The target was the von Hippel-Lindau disease tumor suppressor.

Target sequence: MPREPPRLRSVNSREPSSVIFCNRTCRRVLPFWVNFEGHPTPYRMLLPGTGRRMSSYLGHFWLFRDANTGDGLLVNQTELFVPTLNENGQPVFANITLPVYTLKERCLQVVRCLVKPEDYRKLDIVRSLYDDLEDHPDIQKDLRRLSLEYLENQVNKD

Starting minibinder sequence: NPKPSEGDEKDGSPELYFFSKDGKRLLPFKDLLAEYRRENPGVSEKEAKKQLMDIHKKQQAEFMQ

Co-folded model of the target and the binder:
């Protein structure tokens, strides 16, 4: 099918918003700005337990990943961060936390850290887990899902 | 059409924020250092910076457990 699905993209930068990215994890966090064309654009990595001030804009989209593994992270208990108006001159906080991964997903993450991809199929485990191990975190796949979810939410609000 | 930018660092150093010792507040390093020095008045500023950074690194390493 040649039809391109809709995708999230940040709107033009009109109203500034001061934000603080707050890494409340033990992971090295890579922030991604969804640019004006809908592509994830990496920004400087955040060390564990640190925060960084950012100058962003209303209607911009951000998401956050483990810088080493690509594992999905939460921001303010959801997957997307959209800066809002600064109230009383205060920055908007983007609190980055670990999701509650399923036991299966957490085990896959651990195995991917210990075993090289060319060696997955040498493990004495059921065959379907080989496919799961090879299905590494994929930000483009996640953005396609999030784009569809955003559109569904916009329809429901009307 | 400007892109988002990291901080307003005229000297090229981004301001870093760290968690307080109770883990509930996120504050600039200078504010945490001032608090630490008030609680540990016999420690030089240079040694206090080193000790505070070591505490932070230890706390974050333990989250991986």
């Amino acid at each position: 099918m040649p039809r391109e699905p809709p995708r999230l993209r940040s709107v033009n930068s009109r109203e500034p918003s001061s934000v603080i990215f707050c890494n409340r994890t033990c992971r090295r966090v890579l922030p991604f700005w969804v640019n004006f064309e809908g592509h994830p654009t990496p920004y400087r990595m955040l060390l564990p337990g640190t925060g960084r001030r950012m100058s962003s804009y209303l209607g911009h989209f951000w998401l956050f990943r483990d810088a080493n593994t690509g594992d999905g992270l939460l921001v303010n208990q959801t997957e997307l961060f959209v800066p809002t108006l600064n109230e009383n001159g205060q920055p908007v906080f983007a609190n980055i936390t670990l999701p509650v991964y399923t036991l299966k997903e957490r085990c896959l993450q651990v195995v991917r850290c210990l075993v090289k991809p060319e060696d997955y199929r040498k493990l004495d485990i059921v065959r379907s887990l080989y496919d799961d191990l090879e299905d590494h975190p994929d930000i483009q796949k996640d953005l396609r899902r999030l784009s569809l979810e955003y559109l569904e939410n916009q329809v429901n609000k009307d | 059409n400007p892109k988002p930018s990291e901080g307003d660092e005229k000297d090229g150093s981004p301001e870093l924020y760290f968690f307080s010792k109770d883990g509930k507040r996120l504050l600039p390093f200078k504010d945490l250092l001032a608090e630490y020095r008030r609680e540990n008045p016999g420690v030089s500023e240079k040694e206090a910076k080193k000790q505070l950074m070591d505490i932070h690194k230890k706390q974050q390493a333990e989250f991986m457990q």

All structures and binding changes described here were computed predictions, not measurements.

The first variant, binder lysine 3 to alanine with proline 4 to arginine, came out behind its parent, the starting design, in predicted affinity. In the parent's N-terminal loop, Lys3 lay against target Trp33, while Pro4 nestled among target Trp33, Tyr43, Ser56, His60 and Trp62 and hydrogen-bonded to Tyr43 through its backbone. A long, charged arginine probably suited this aromatic pocket poorly, but the variant could not be placed reliably and neither mutation was tested alone.

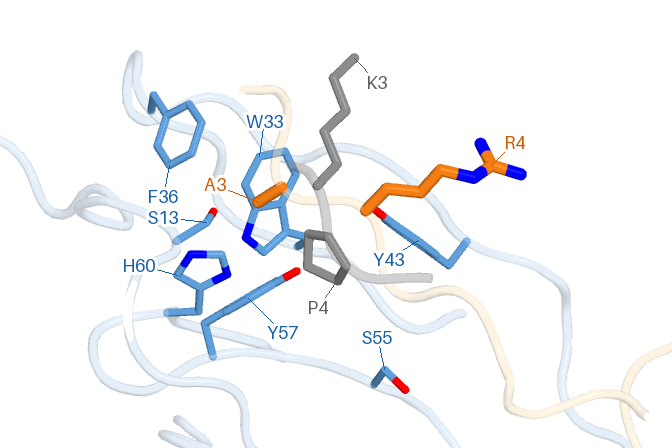
Binder lysine 3 to alanine and proline 4 to arginine, with old side chains in gray, new ones in orange, and target residues including Trp33, Tyr43 and His60 in blue. These views use one predicted model apiece and draw its polar contacts as dashes; a bond that most other predictions lack is treated as absent in the text.

The model indicated that glutamate 6 to serine with methionine 64 to glutamine left interface strength about the same. Binder Ser6 gave up the glutamate's salt bridge and hydrogen bond to target Arg44 and only grazed target Arg52, Arg53 and Met54. In the binder's second helix, Gln64 kept the contact with target Cys26 and added Thr25. Neither mutation was retained.

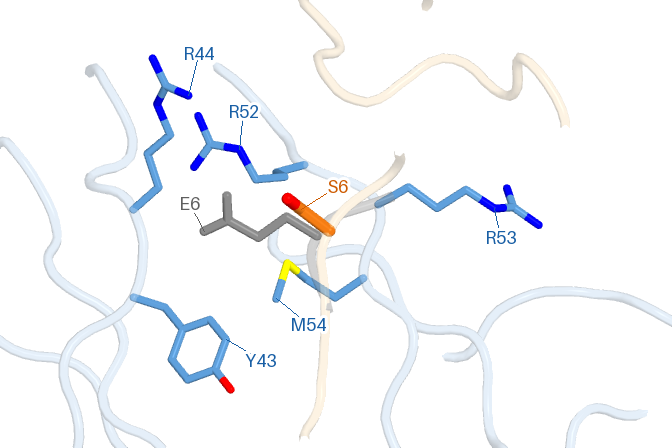
Binder glutamate 6 to serine beside target Tyr43, Arg44, Arg52 and Met54.

Predicted binding after proline 4 to histidine with glutamine 60 to methionine was weaker. Binder Gln60, in the second helix, had only brushed target Pro48, so removing proline from the aromatic pocket was the likelier cause, although no dependable structure was available to confirm this.

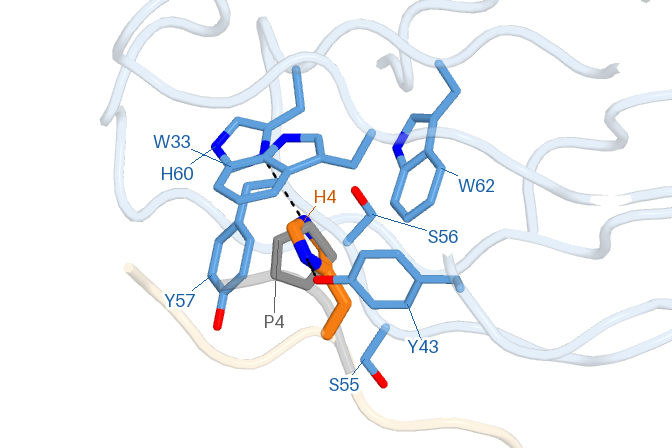
Binder proline 4 to histidine among target Trp33, Tyr43, His60 and Trp62.

The computed affinity of the glutamate 6 to glutamine variant came out even with the parent, which was kept. The neutral amide still lay against target Tyr43, Arg44, Arg52 and Met54 but lost the salt bridge and hydrogen bond to Arg44. Binder Glu15 paired with that arginine instead, possibly compensating.

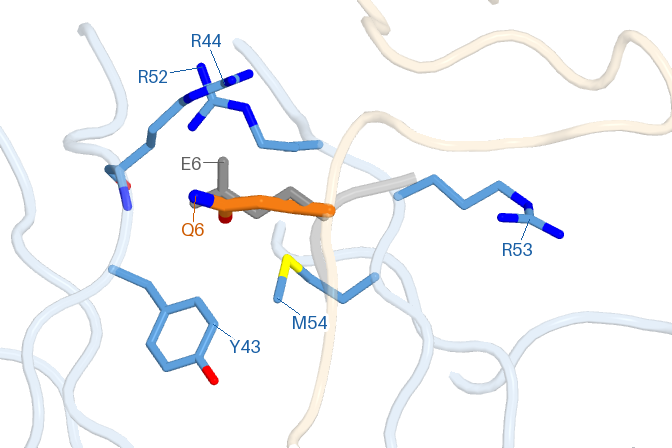
Binder glutamate 6 to glutamine beside target Tyr43, Arg44, Arg52 and Met54.

According to the model, proline 4 to serine with glutamine 60 to glycine weakened the interface. The binding geometry was uncertain, but a small, polar serine would offer the target's aromatic rings less surface than proline, and glycine may also have loosened the binder's helix.

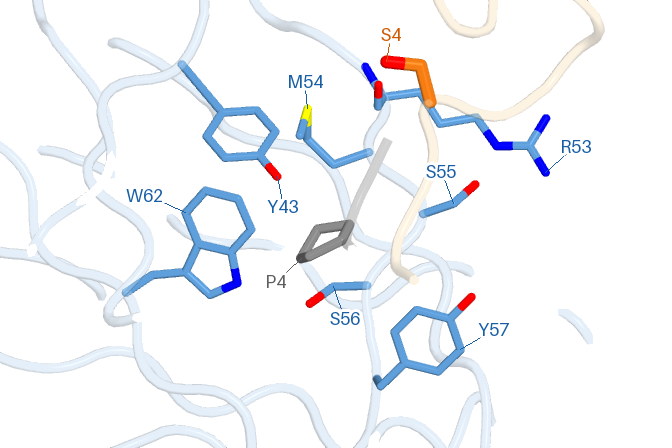
Binder proline 4 to serine, overlaid on the parent's pose, with target Tyr43, Ser56 and Trp62.

Binding after proline 4 to tryptophan with serine 5 to histidine was also predicted to be weaker, again without a reliable placement. Binder Ser5 had paired with target Ser55 through backbone atoms, which histidine could in principle supply. Every replacement of binder Pro4 had now accompanied a decline, suggesting that the pocket favored its compact, rigid ring, though each came with a second mutation.

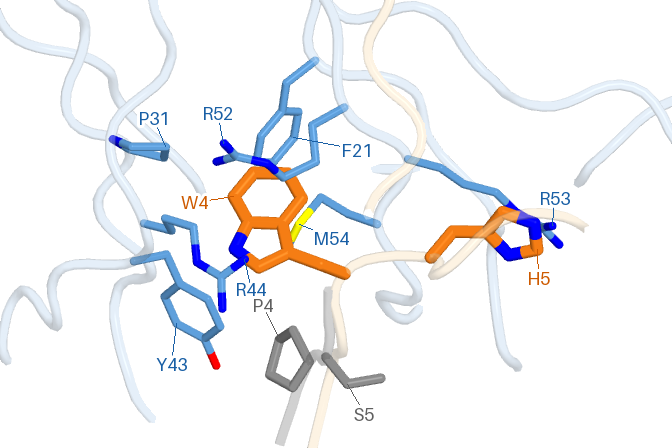
Binder proline 4 to tryptophan and serine 5 to histidine, overlaid on the parent's pose, with target Tyr43, Arg44 and Met54.

The variant combining glutamate 15 to asparagine and phenylalanine 18 to leucine came out far ahead in predicted affinity and became the parent. Binder loop residue Glu15 had only skimmed the target strand from Gly51 to Arg53, whereas Asn15 rested against Arg53 and hydrogen-bonded to its backbone. In the binder's first strand, Leu18 lightly touched target Gly49 and Thr50, where phenylalanine had made no steady contact, and binder Leu16 also reached Thr50. A closer fit along the target strand plausibly explained the gain, which could not be assigned to either mutation alone.

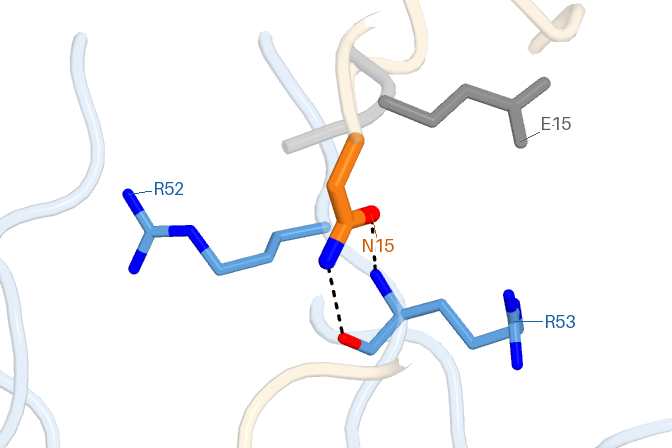
Binder glutamate 15 to asparagine beside target Arg52 and Arg53.

In the model, methionine 64 to arginine left the interface about as strong, and it was not kept. Both side chains made only glancing contact with target Cys26, consistent with a peripheral position.

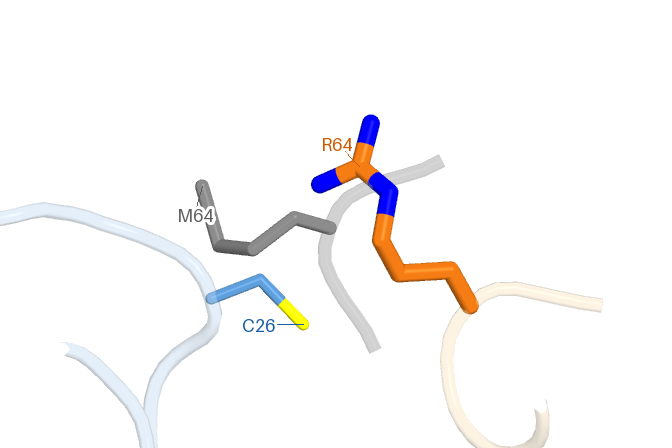
Binder methionine 64 to arginine near target Cys26, with the parent overlaid on the new pose.

Computed binding after glycine 12 to aspartate with lysine 57 to glutamine was far stronger, and both were carried forward. Neither binder position had previously held a steady contact. Asp12, in the loop, formed salt bridges with target Arg44 and Arg52, while binder Glu6 moved from Arg52 toward target Tyr43 and Arg44. On the binder's second helix, Gln57 met target Leu47 and hydrogen-bonded to the Pro48 backbone. Both charge pairing and helix anchoring may have contributed.

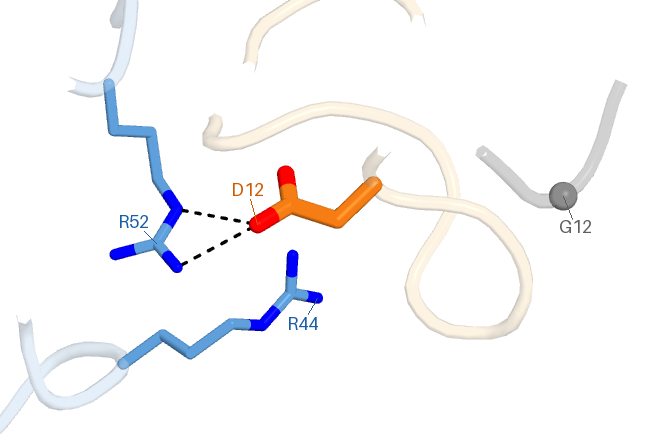
Binder glycine 12 to aspartate with target Arg44 and Arg52, with the parent overlaid on the new pose.

The expected affinity of the glutamate 9 to serine variant was level with the parent, which stayed in place. Either side chain at this loop position only grazed target Arg44, so its charge appeared dispensable.

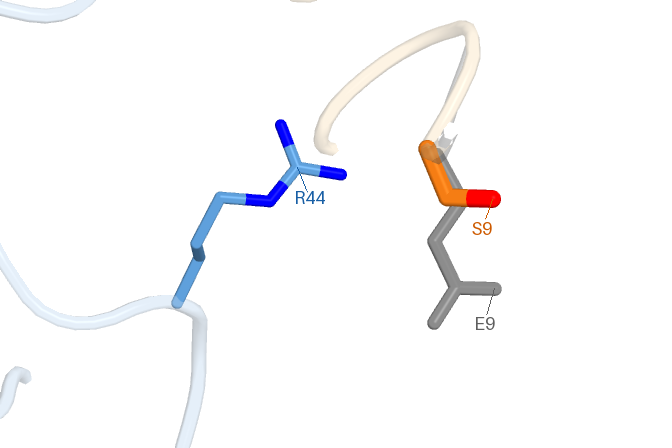
Binder glutamate 9 to serine near target Arg44.

The model indicated that aspartate 12 to tryptophan with tyrosine 17 to histidine greatly weakened the interface. In the parent's first strand, Tyr17 had lain against target Ile20 and paired with the Gly51 backbone. The binder shifted so that Trp12 took over those contacts, leaving His17 without a steady partner. Loss of the Asp12 salt bridges and competition for the tyrosine's site were both plausible causes.

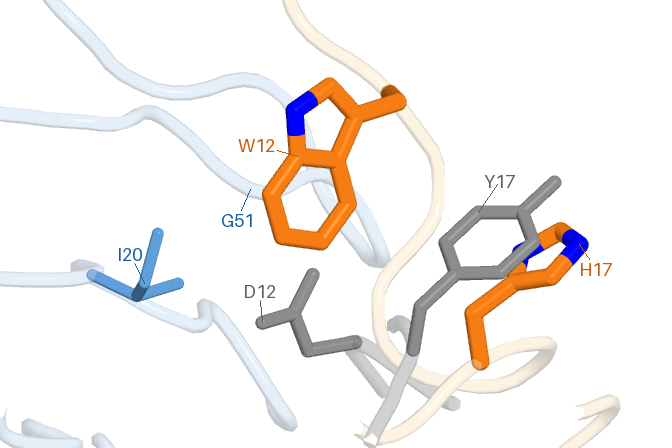
Binder aspartate 12 to tryptophan and tyrosine 17 to histidine near target Ile20 and Gly51, with the parent overlaid on the new pose.

Predicted binding after asparagine 15 to serine with phenylalanine 19 to tyrosine was far weaker. Binder Ser15 preserved the backbone pairing with target Arg53. In the binder's first strand, Tyr19 stayed against target Cys22, Arg24 and Gly49, gaining a hydrogen bond to Arg24 but losing touch with Thr50. Binder Asp12 also fitted less closely against target Arg44. These modest changes did not readily explain so large a decline.

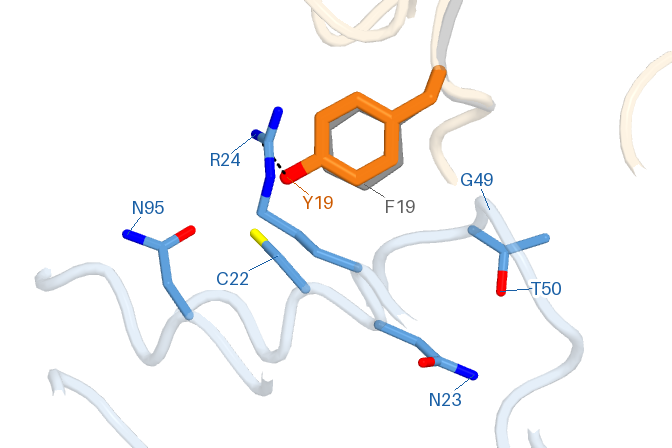
Binder phenylalanine 19 to tyrosine among target Cys22, Arg24, Gly49 and Thr50.

The asparagine 15 to tryptophan variant fell far behind the parent in modelled affinity. Backbone pairing with target Arg53 survived, but binder Asp12, Met53 and His56 lost their packing against target Arg44, Leu47 and Gly49, respectively, while other contacts formed. The bulky ring may have disturbed the surrounding fit. Together with the glutamate and serine results, this suggested a preference for a mid-sized, neutral amide here.

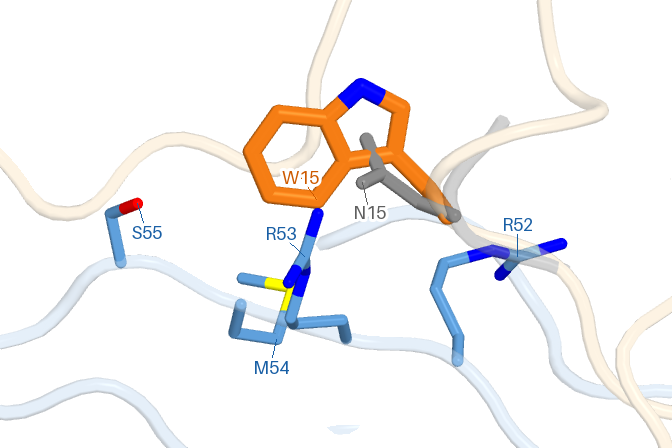
Binder asparagine 15 to tryptophan beside target Arg52, Arg53, Met54 and Ser55.

The model found that glutamate 6 to serine, this time alone, left interface strength essentially intact, and the parent was retained. Binder Ser6 kept contact only with target Met54, giving up Tyr43 and Arg44. As before, the glutamate seemed to contribute less than its contacts implied.

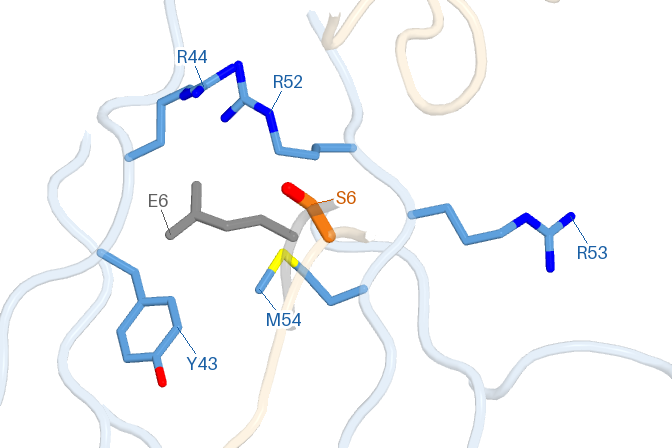
Binder glutamate 6 to serine near target Tyr43, Arg44 and Met54.

Binding after glutamine 60 to tryptophan was predicted to be stronger, and the mutation was kept. Binder Gln60 had contacted only target Gly49. Trp60 spread across target Arg24, Pro48 and Gly49 and hydrogen-bonded to the Thr25 backbone, while binder His56 gained a hydrogen bond to the Gly49 backbone. The indole probably suited this patch by combining a broad, flat face with a hydrogen-bond donor.

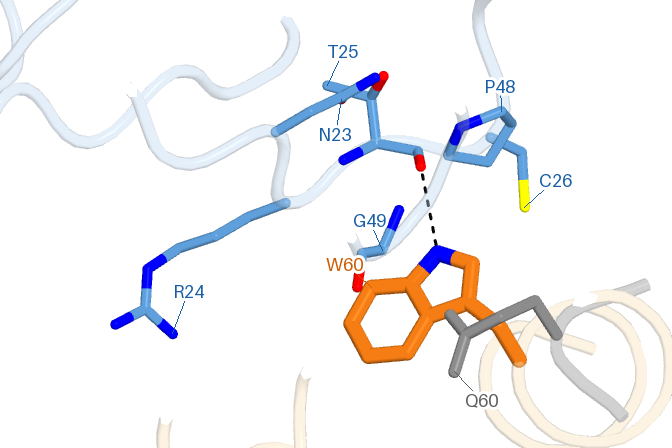
Binder glutamine 60 to tryptophan among target Arg24, Thr25, Pro48 and Gly49.

The variant combining aspartate 8 to proline and leucine 18 to lysine came out far behind in predicted affinity. Binder loop residue Asp8 had only brushed target Arg44, but Pro8 occupied the aromatic pocket previously held by Pro4. The binder shifted, and its Asn1 lost target Asn12 and Ser13. Binder Lys18 made only slight contact with target Thr50, where leucine had sat closely. The new proline may have drawn the loop out of register, although the lysine's effect was not separated.

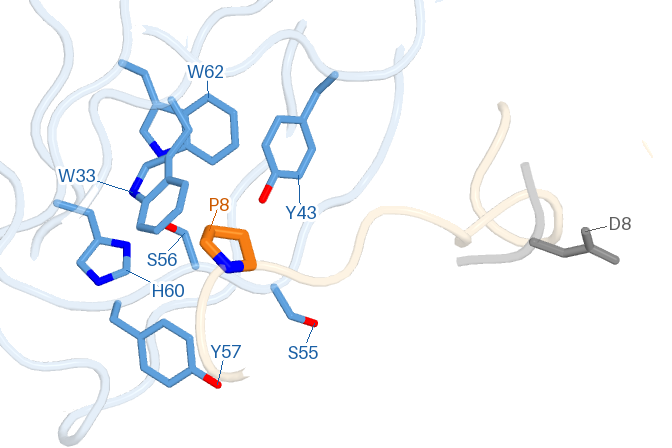
Binder aspartate 8 to proline among target Trp33, Tyr43, His60 and Trp62, with the parent overlaid on the new pose.

The best design overall carried glycine 12 to aspartate, glutamate 15 to asparagine, phenylalanine 18 to leucine, lysine 57 to glutamine and glutamine 60 to tryptophan. Its interface was modelled with confidence, and its predicted binding was far stronger than that of the starting design.

Final sequence: NPKPSEGDEKDDSPNLYLFSKDGKRLLPFKDLLAEYRRENPGVSEKEAKKQLMDIHQKQWAEFMQ

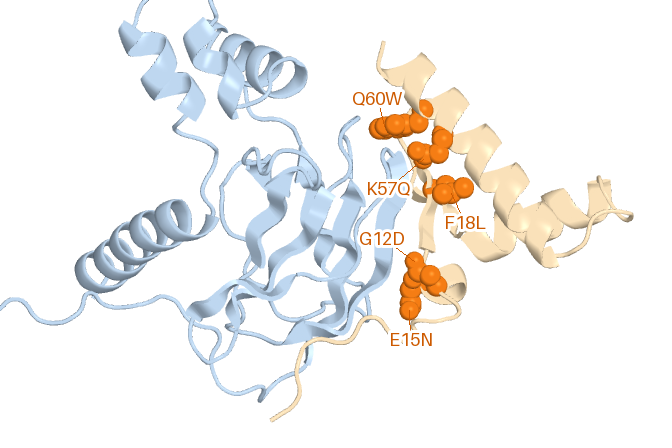
The final complex, with the target in pale blue, the binder in pale orange and side chains that differ from the start as orange spheres.

Overall, the predictions favored a binder that engaged this target through a loop, a strand and a helix. In the loop, they favored proline at position 4 for the pocket lined by target Trp33, Tyr43, His60 and Trp62, aspartate at 12 for target Arg44 and Arg52, and asparagine at 15 beside target Arg53. In the strand, they favored Tyr17 and Phe19, with backbones paired to target Gly51 and Gly49 and rings against Ile20 and Cys22, and leucine at 18 against target Thr50. In the helix, they favored Gln57 and Trp60, which both packed near target Pro48 and hydrogen-bonded to the target backbone. Of these preferences, only those at 15 and 60 were supported by single mutations.

Binder positions 6, 9 and 64 tolerated the substitutions tried. The predictions disfavored tryptophan at 15, as well as paired mutations that replaced Pro4, Tyr17 or Phe19, or that placed a proline or large aromatic residue in the loop where it could compete for another residue's site.